Designing a Minibinder Against an Aquabacterium Ni/Fe Hydrogenase

The target was a Ni/Fe hydrogenase from Aquabacterium, possibly a single domain of it.

Target sequence: MSLWDQPPDRAPLLVIAIGNPARGDDGIGPALADRLQAWLASQPSTLSDQIEVLTTMQLSAEDVLDLTDRTHVLVIDAQATPSPHPAWTAVTAAPEGPAWTSHHLTPAHLLSLHARLLQAPPPPCTVLSVPGSDFTLGAPLSEAARLQVDLAWRALQAWLAPQLAHPANTALSP

Starting binder sequence: SSDDDEKIIKLLEILINFLFEVLPDLIRMIQQGADEDEIQEFISRAIDTIIALIERHERHNEEREEEEEERR

Folding the sequences together gives this model.
């Protein structure tokens, strides 16, 4: 089926925000997903139909089925390692087989599992890592994390802008 | 129809490939002397994953059908 004549079956960009909002700065991913979804709701359908947003506390084996028919996958995750700002990383499938029983699949292992279960190459994948500092159960986002979410949101908008202005609708890390 | 058959065949291929992930690990557990509780937990997780794969596959097909109806 030609893409020139019909809209795509799925949004070409999938955003997966990982995090547990009940564990302090692990709520960074969900917070960014909320901002992105609110922003998409204010956009025309020609733009909002290009991006699908999913939130999960952890990656699981069945999540491979959300990766099909995507031009690009962006994963948003909190990072416990100190950093002055959010970071972008291109991810490839892990060279060794994934531990499908893991409750905490990495993006690289998810891509590898996709290749094995779907017998097809996974989509290109990028991780936006956002620094958190306080992951205490029951805590809200720390003040430092709220500032990092603001930085990440601006970076995400800047990352999205060129994809949304181009007819090819291709998302690449700067 | 051939579209429905294709969806079923694709699901079966995914489940077969998943069993190829599961069965070597299960055999290894048995060979290494895992107790009944350990084996039962492993099988329970495999069944949960199979169910999750089936449900996610069905949700994807339902979303495609809804989008096609809206375009009509």
């Amino acid at each position: 089926m030609s893409l020139w004549d019909q809209p795509p079956d799925r949004a070409p960009l999938l955003v997966i925000a990982i995090g547990n909002p009940a564990r302090g700065d692990d709520g960074i991913g969900p917070a960014l997903a909320d901002r992105l979804q609110a922003w998409l709701a204010s956009q025309p359908s020609t733009l909002s139909d290009q991006i699908e947003v999913l939130t999960t506390m952890q990656l699981s084996a069945e999540d491979v089925l959300d990766l099909t028919d995507r031009t690009h996958v962006l994963v948003i995750d909190a990072q416990a390692t100190p950093s002055p700002h959010p970071a972008w990383t291109a991810v490839t499938a892990a060279p060794e087989g994934p531990a499908w029983t893991s409750h905490h699949l990495t993006p690289a292992h998810l891509l590898s599992l996709h290749a094995r279960l779907l017998q097809a190459p996974p989509p290109p994948c990028t991780v936006l890592s956002v620094p958190g500092s306080d992951f205490t159960l029951g805590a809200p986002l720390s003040e430092a994390a709220r500032l990092q979410v603001d930085l990440a949101w601006r970076a995400l908008q800047a990352w999205l802008a060129p994809q949304l202005a181009h007819p090819a609708n291709t998302a690449l890390s700067p | 129809s051939s579209d429905d058959d294709e969806k079923i065949i694709k699901l079966l291929e995914i489940l077969i490939n998943f069993l190829f992930e599961v069965l070597p690990d299960l055999i290894r557990m048995i060979q290494q002397g895992a107790d009944e509780d350990e084996i039962q937990e492993f099988i329970s997780r495999a069944i949960d994953t199979i169910i999750a794969l089936i449900e996610r596959h069905e949700r994807h097909n339902e979303e495609r059908e809804e989008e096609e109806e809206e375009r009509r």

All structures and effects here are computational, so predictions rather than assays decided each outcome.

The first candidate combined F18→V, E21→K and H60→N, and its predicted effect on binding was strongly unfavorable. In the starting design, which served as the initial reference, F18 lay against target W100 and L117, E21 formed a salt bridge with target R116, and H60 hydrogen-bonded to target R10. The candidate had no reliable bound structure, and the loss could not be assigned to any one mutation.

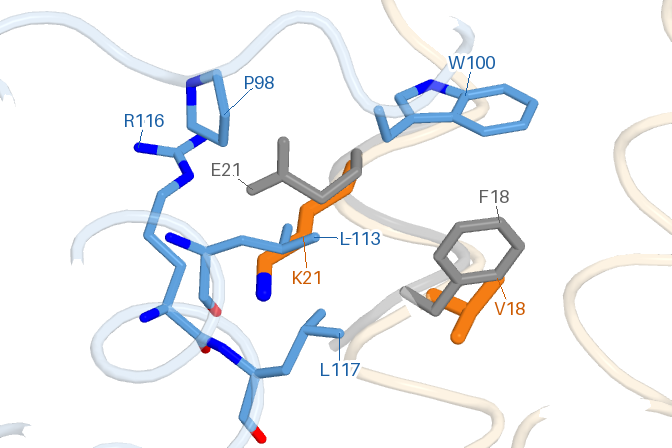
E21→K and F18→V laid onto the earlier pose near target W100, R116 and L117, with old side chains gray, new ones orange and target residues blue. Throughout, dashed lines are the polar contacts of just the one model drawn; the description keeps to bonds found in a majority of the models.

A52→Y, in the binder's second helix, seemed to hurt predicted binding badly. The alanine had rested against target E62, whereas the tyrosine candidate could not be placed on the target with confidence. A large ring probably did not fit where a methyl group had sufficed.

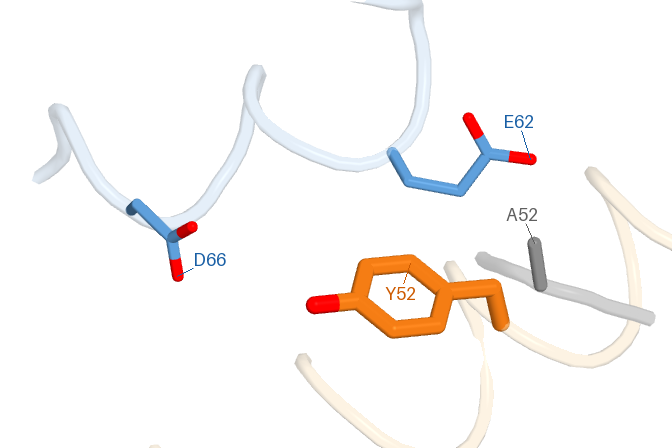
A52→Y beside target E62 and D66.

As a result of I14→M and V22→I, both in the first helix, predicted affinity was essentially neither gained nor lost. I14 had touched target L118, and the longer methionine also reached target L65 and L117. Position 22 stayed against target W100. Meanwhile, binder L53 and H60 lost packing with target L65 and R10, respectively, which may have offset the added contacts. The reference was unchanged.

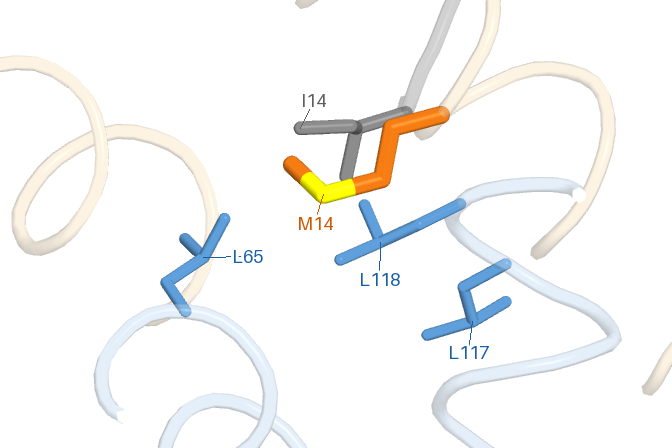
I14→M with target L65, L117 and L118.

The computed effect of I14→F with E21→Q was strongly unfavorable. The pair put a rigid ring at the contact with target L118 and removed the charge that had paired with target R116. No dependable model of the complex emerged, leaving it unclear which mutation was responsible.

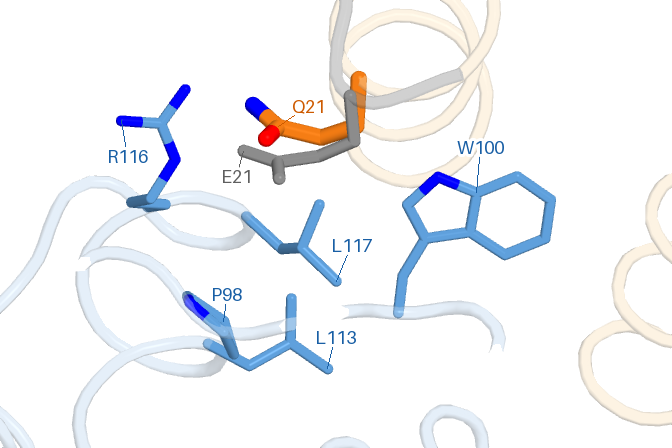
E21→Q near target W100, R116 and L117.

T49→V and R56→K, both in the second helix, seemed to help predicted binding. T49 had only grazed target A61 and W100, while valine, similar in size but nonpolar, settled against A61. K56 preserved the arginine's salt bridges to target D63 and D66 and its packing on L65 and D66, and added contact with E62. Binder R45 lost some packing on target T101. Either mutation could have supplied the gain, and both entered the new reference.

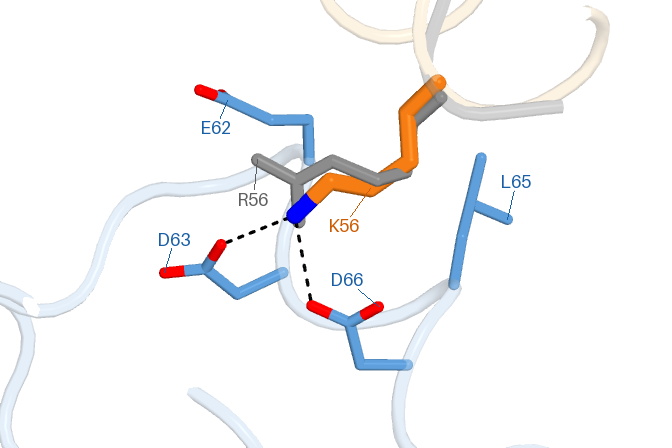
R56→K among target E62, D63, L65 and D66.

As a result of E21→K alone, much of the predicted affinity was lost. The glutamate had paired with target R116, and with lysine no credible bound arrangement was found. Placing one positive charge beside another was the likely cause. This mutation could by itself have accounted for the first candidate's result, so the effects of F18→V and H60→N remained unknown.

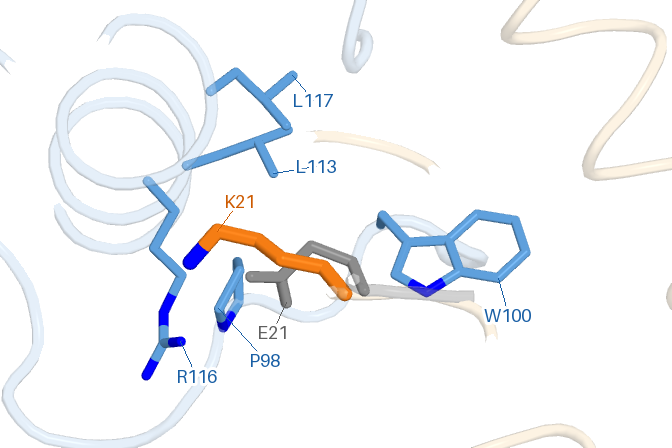
E21→K laid onto the earlier pose near target W100 and R116.

The predicted effect of E21→L on binding was favorable. Leucine gave up the salt bridge but still lay along target R116 and now also reached W100, while binder N17 gained contact with target Q119. The salt bridge was therefore dispensable. An exposed ion pair often contributes little because both partners are already well hydrated, and covering the tryptophan with a nonpolar group was apparently worth more. This candidate became the reference.

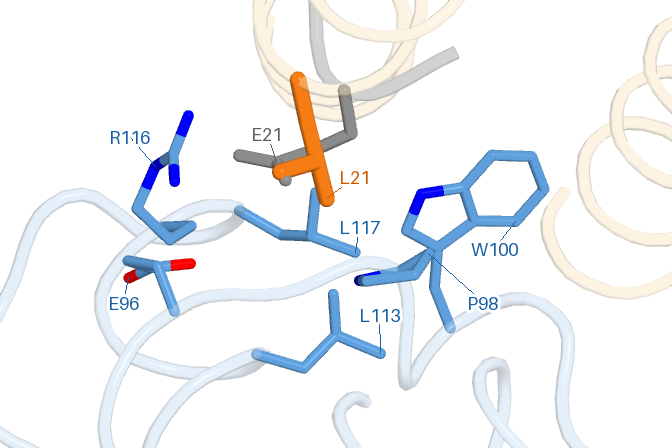
E21→L with target P98, W100 and R116.

Together, L21→F, V22→I and R45→K seemed to hurt predicted binding. F21 added target P98 and L113 to the leucine's contacts, and I22 remained on target W100. R45, however, had hydrogen-bonded to the backbone of target T101 and S102 and packed against T101 and H103, whereas lysine touched only W100. Losing the arginine's hold on this loop was a plausible cause, though it was not tested alone. The candidate was discarded.

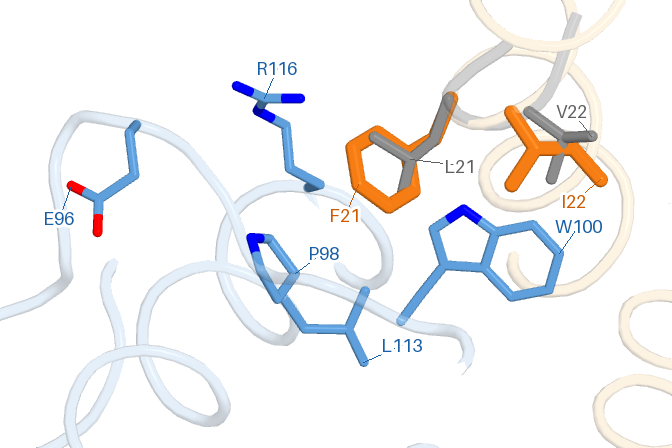
L21→F and V22→I near target P98, W100, L113 and R116.

As a result of N17→Y and L53→F, predicted affinity was lost. N17 had hydrogen-bonded to the backbone of target L117, and tyrosine gave up that bond while reaching target W4. F53 kept the leucine's contacts with target E62, L65 and L117 and added W4 and V64. The binder shifted, gaining a salt bridge from its D25 to target R116 but losing the I14 contact with target L118 and the hydrogen bonds from R45 to target S102 and from H60 to target R10. The larger rings may have displaced it from a better fit.

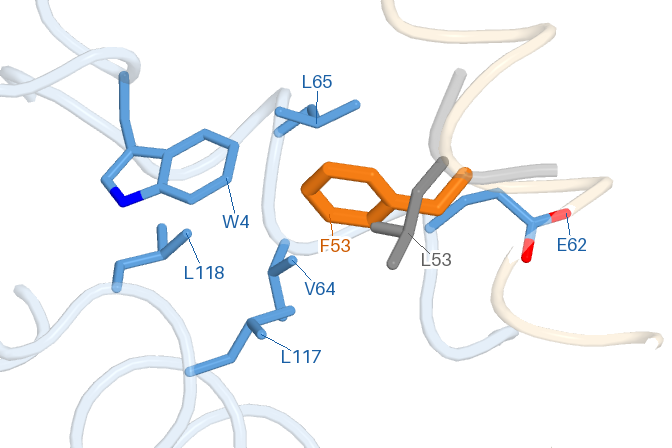
L53→F among target W4, E62, V64, L65 and L117.

The computed effect of V49→Y with L53→W was strongly unfavorable. V49 had sat against target A61 and W100, and L53 against target E62, L65 and L117. With two bulky aromatics on successive turns of the helix, the complex could no longer be modelled with confidence. Crowding was a reasonable explanation, although the two mutations were not separated.

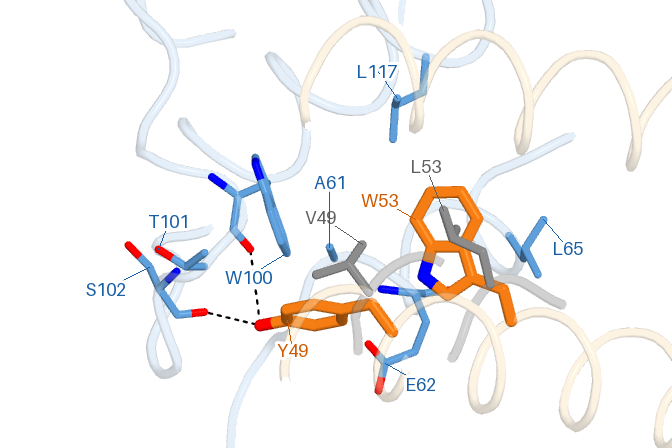
L53→W and V49→Y near target A61, E62, L65, W100 and L117.

R71→P, near the binder's C-terminus, seemed neutral for predicted binding. The arginine had touched target P7, while proline made no lasting contact, and binder F42 picked up a contact with target T101. Proline disrupts helices, but so near the chain's end there was probably little to disturb. The reference kept R71.

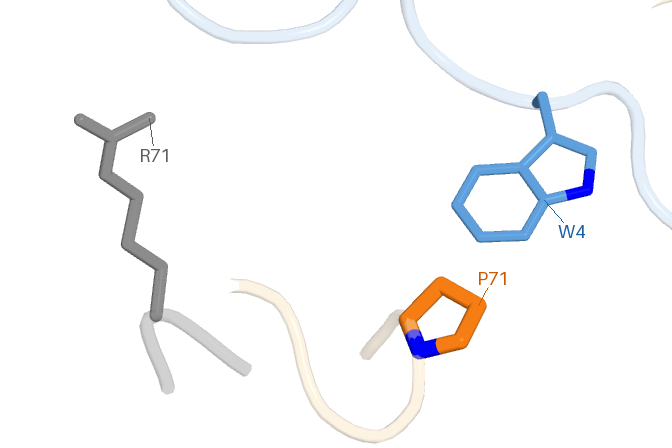
R71→P near target W4, with the old binder laid onto the new pose.

As a result of L11→F, F42→L and E65→R, predicted affinity was gained. L11 had made no steady contact, and F11 just brushed target L65. Leucine at 42 lay against target W100, as phenylalanine had, and binder position 65 stayed clear of the target with either residue. A potentially repulsive approach of binder R64 to target R10 disappeared, as did the contacts of binder V49 with target W100 and binder R71 with target P7. These changes did not clearly explain the gain. All three mutations were carried into the reference.

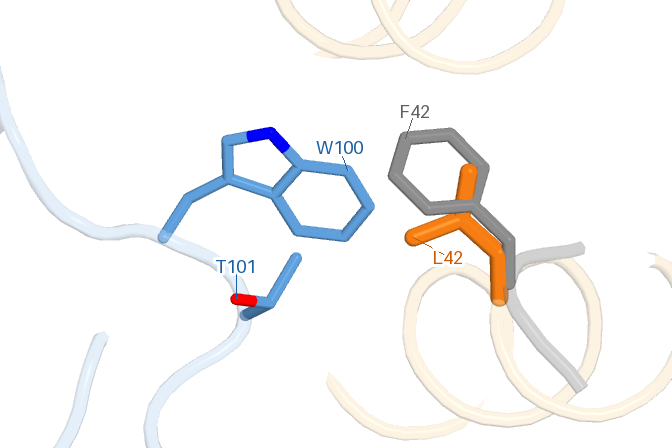
F42→L beside target W100 and T101.

The predicted effect of K10→R, A46→G and E67→R was unfavorable. Binder positions 10 and 67 had no steady contact with the target before or after. A46 had pressed its methyl group against target W100, which glycine scarcely reached, making this mutation the most likely cause.

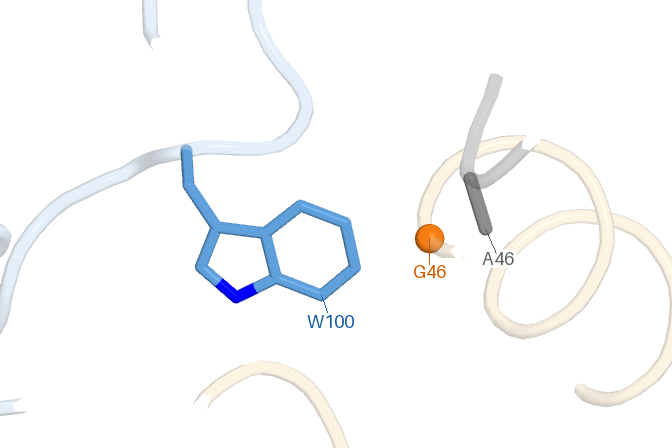
A46→G beside target W100.

A46→G by itself also seemed to hurt predicted binding. Contact with target W100 again faded, and the binder moved. Its E13 and N17 formed hydrogen bonds to target S2 and W4, respectively, but I14 left target L117 and L118, and N17 lost its bond to the L117 backbone. The methyl group evidently mattered, perhaps both by seating the tryptophan and by stabilizing the helix, which glycine does poorly. The reference retained alanine.

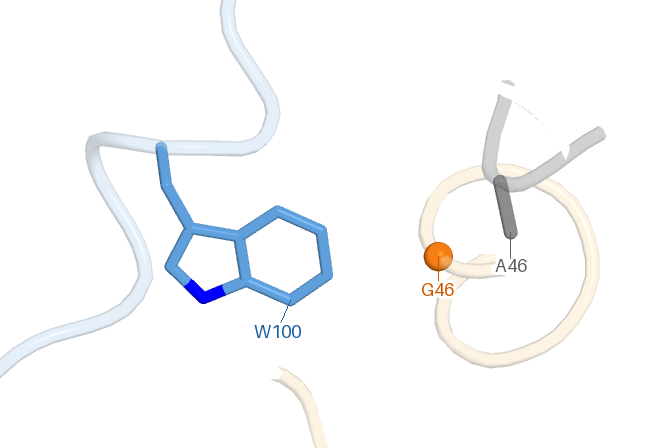
A46→G as a single mutation, with target W100.

As a result of L21→N and L42→Y, predicted affinity fell sharply. In the reference, L21 covered target P98 and W100. Asparagine left both and only skimmed target R116 and L117, and binder D25 lost its hydrogen bond to W100. Y42 remained on W100 and added target T101, while binder F11 and V49 gained packing on target L65 and W100, respectively. The loss of nonpolar cover at 21 fitted the earlier benefit of leucine, but a contribution from the tyrosine could not be excluded.

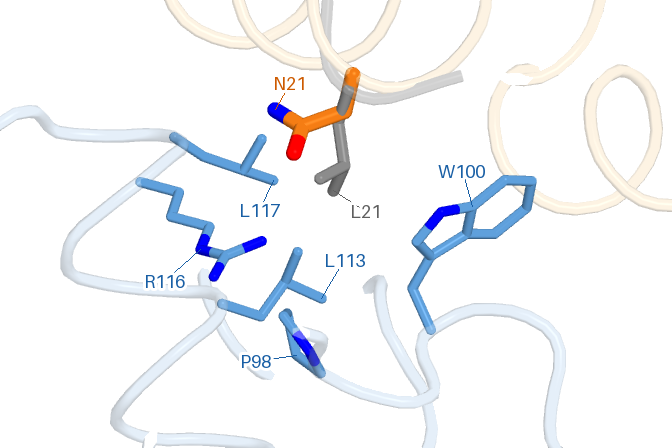
L21→N near target P98, W100, R116 and L117.

The computed effect of F20→K on binding was negligible. Neither side chain made steady contact with the target, which probably explained why so large a chemical change was tolerated right beside the sensitive position 21. The mutation was not retained.

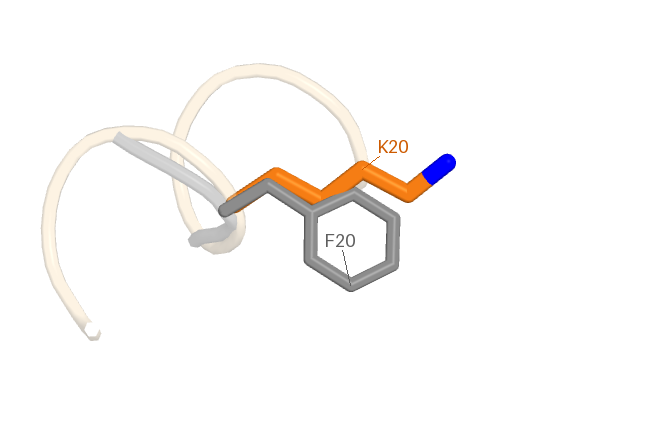
F20→K, with no target residue close enough to be drawn.

The best design overall carried L11→F, E21→L, F42→L, T49→V, R56→K and E65→R. It had a confidently modelled interface and was predicted to bind far better than the starting design.

Final binder sequence: SSDDDEKIIKFLEILINFLFLVLPDLIRMIQQGADEDEIQELISRAIDVIIALIEKHERHNEERREEEEERR

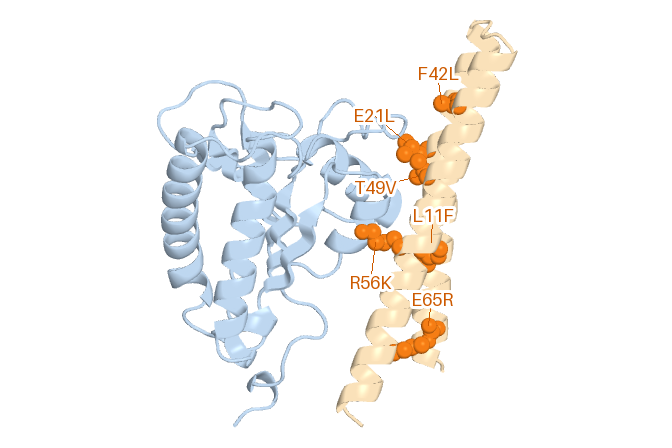
The final complex, with the target pale blue, the binder pale orange and side chains that differ from the start as orange spheres.

Against this target, the predictions favored a close, largely nonpolar enclosure of target W100, supplied by binder F18, L21, V22, L42 and A46, with a hydrogen bond from D25. Leucine was the best residue tried at 21, and alanine was preferred to glycine at 46. Binder I14, V49 and L53 extended the nonpolar surface across target A61, L65, L117 and L118, where medium-sized aliphatic side chains appeared suitable. Position 52, against target E62, seemed to need a small residue.

Around that core, the favored designs kept specific polar contacts. Binder N17 bonded to the backbone of target L117, R45 to the backbone of target T101 and S102, and H60 to target R10 and D66, while a positive residue at 56 paired with target D63 and D66. Binder positions 20 and 71 tolerated substitution.

The predictions argued most directly against lysine at 21, glycine at 46 and tyrosine at 52. Combined mutations also cast doubt on neutral polar residues at 21, lysine at 45, and aromatic rings at 14, 17, 49 and 53. Side chains that reached more of the target did not reliably improve predicted binding, particularly when existing hydrogen bonds were lost along the way.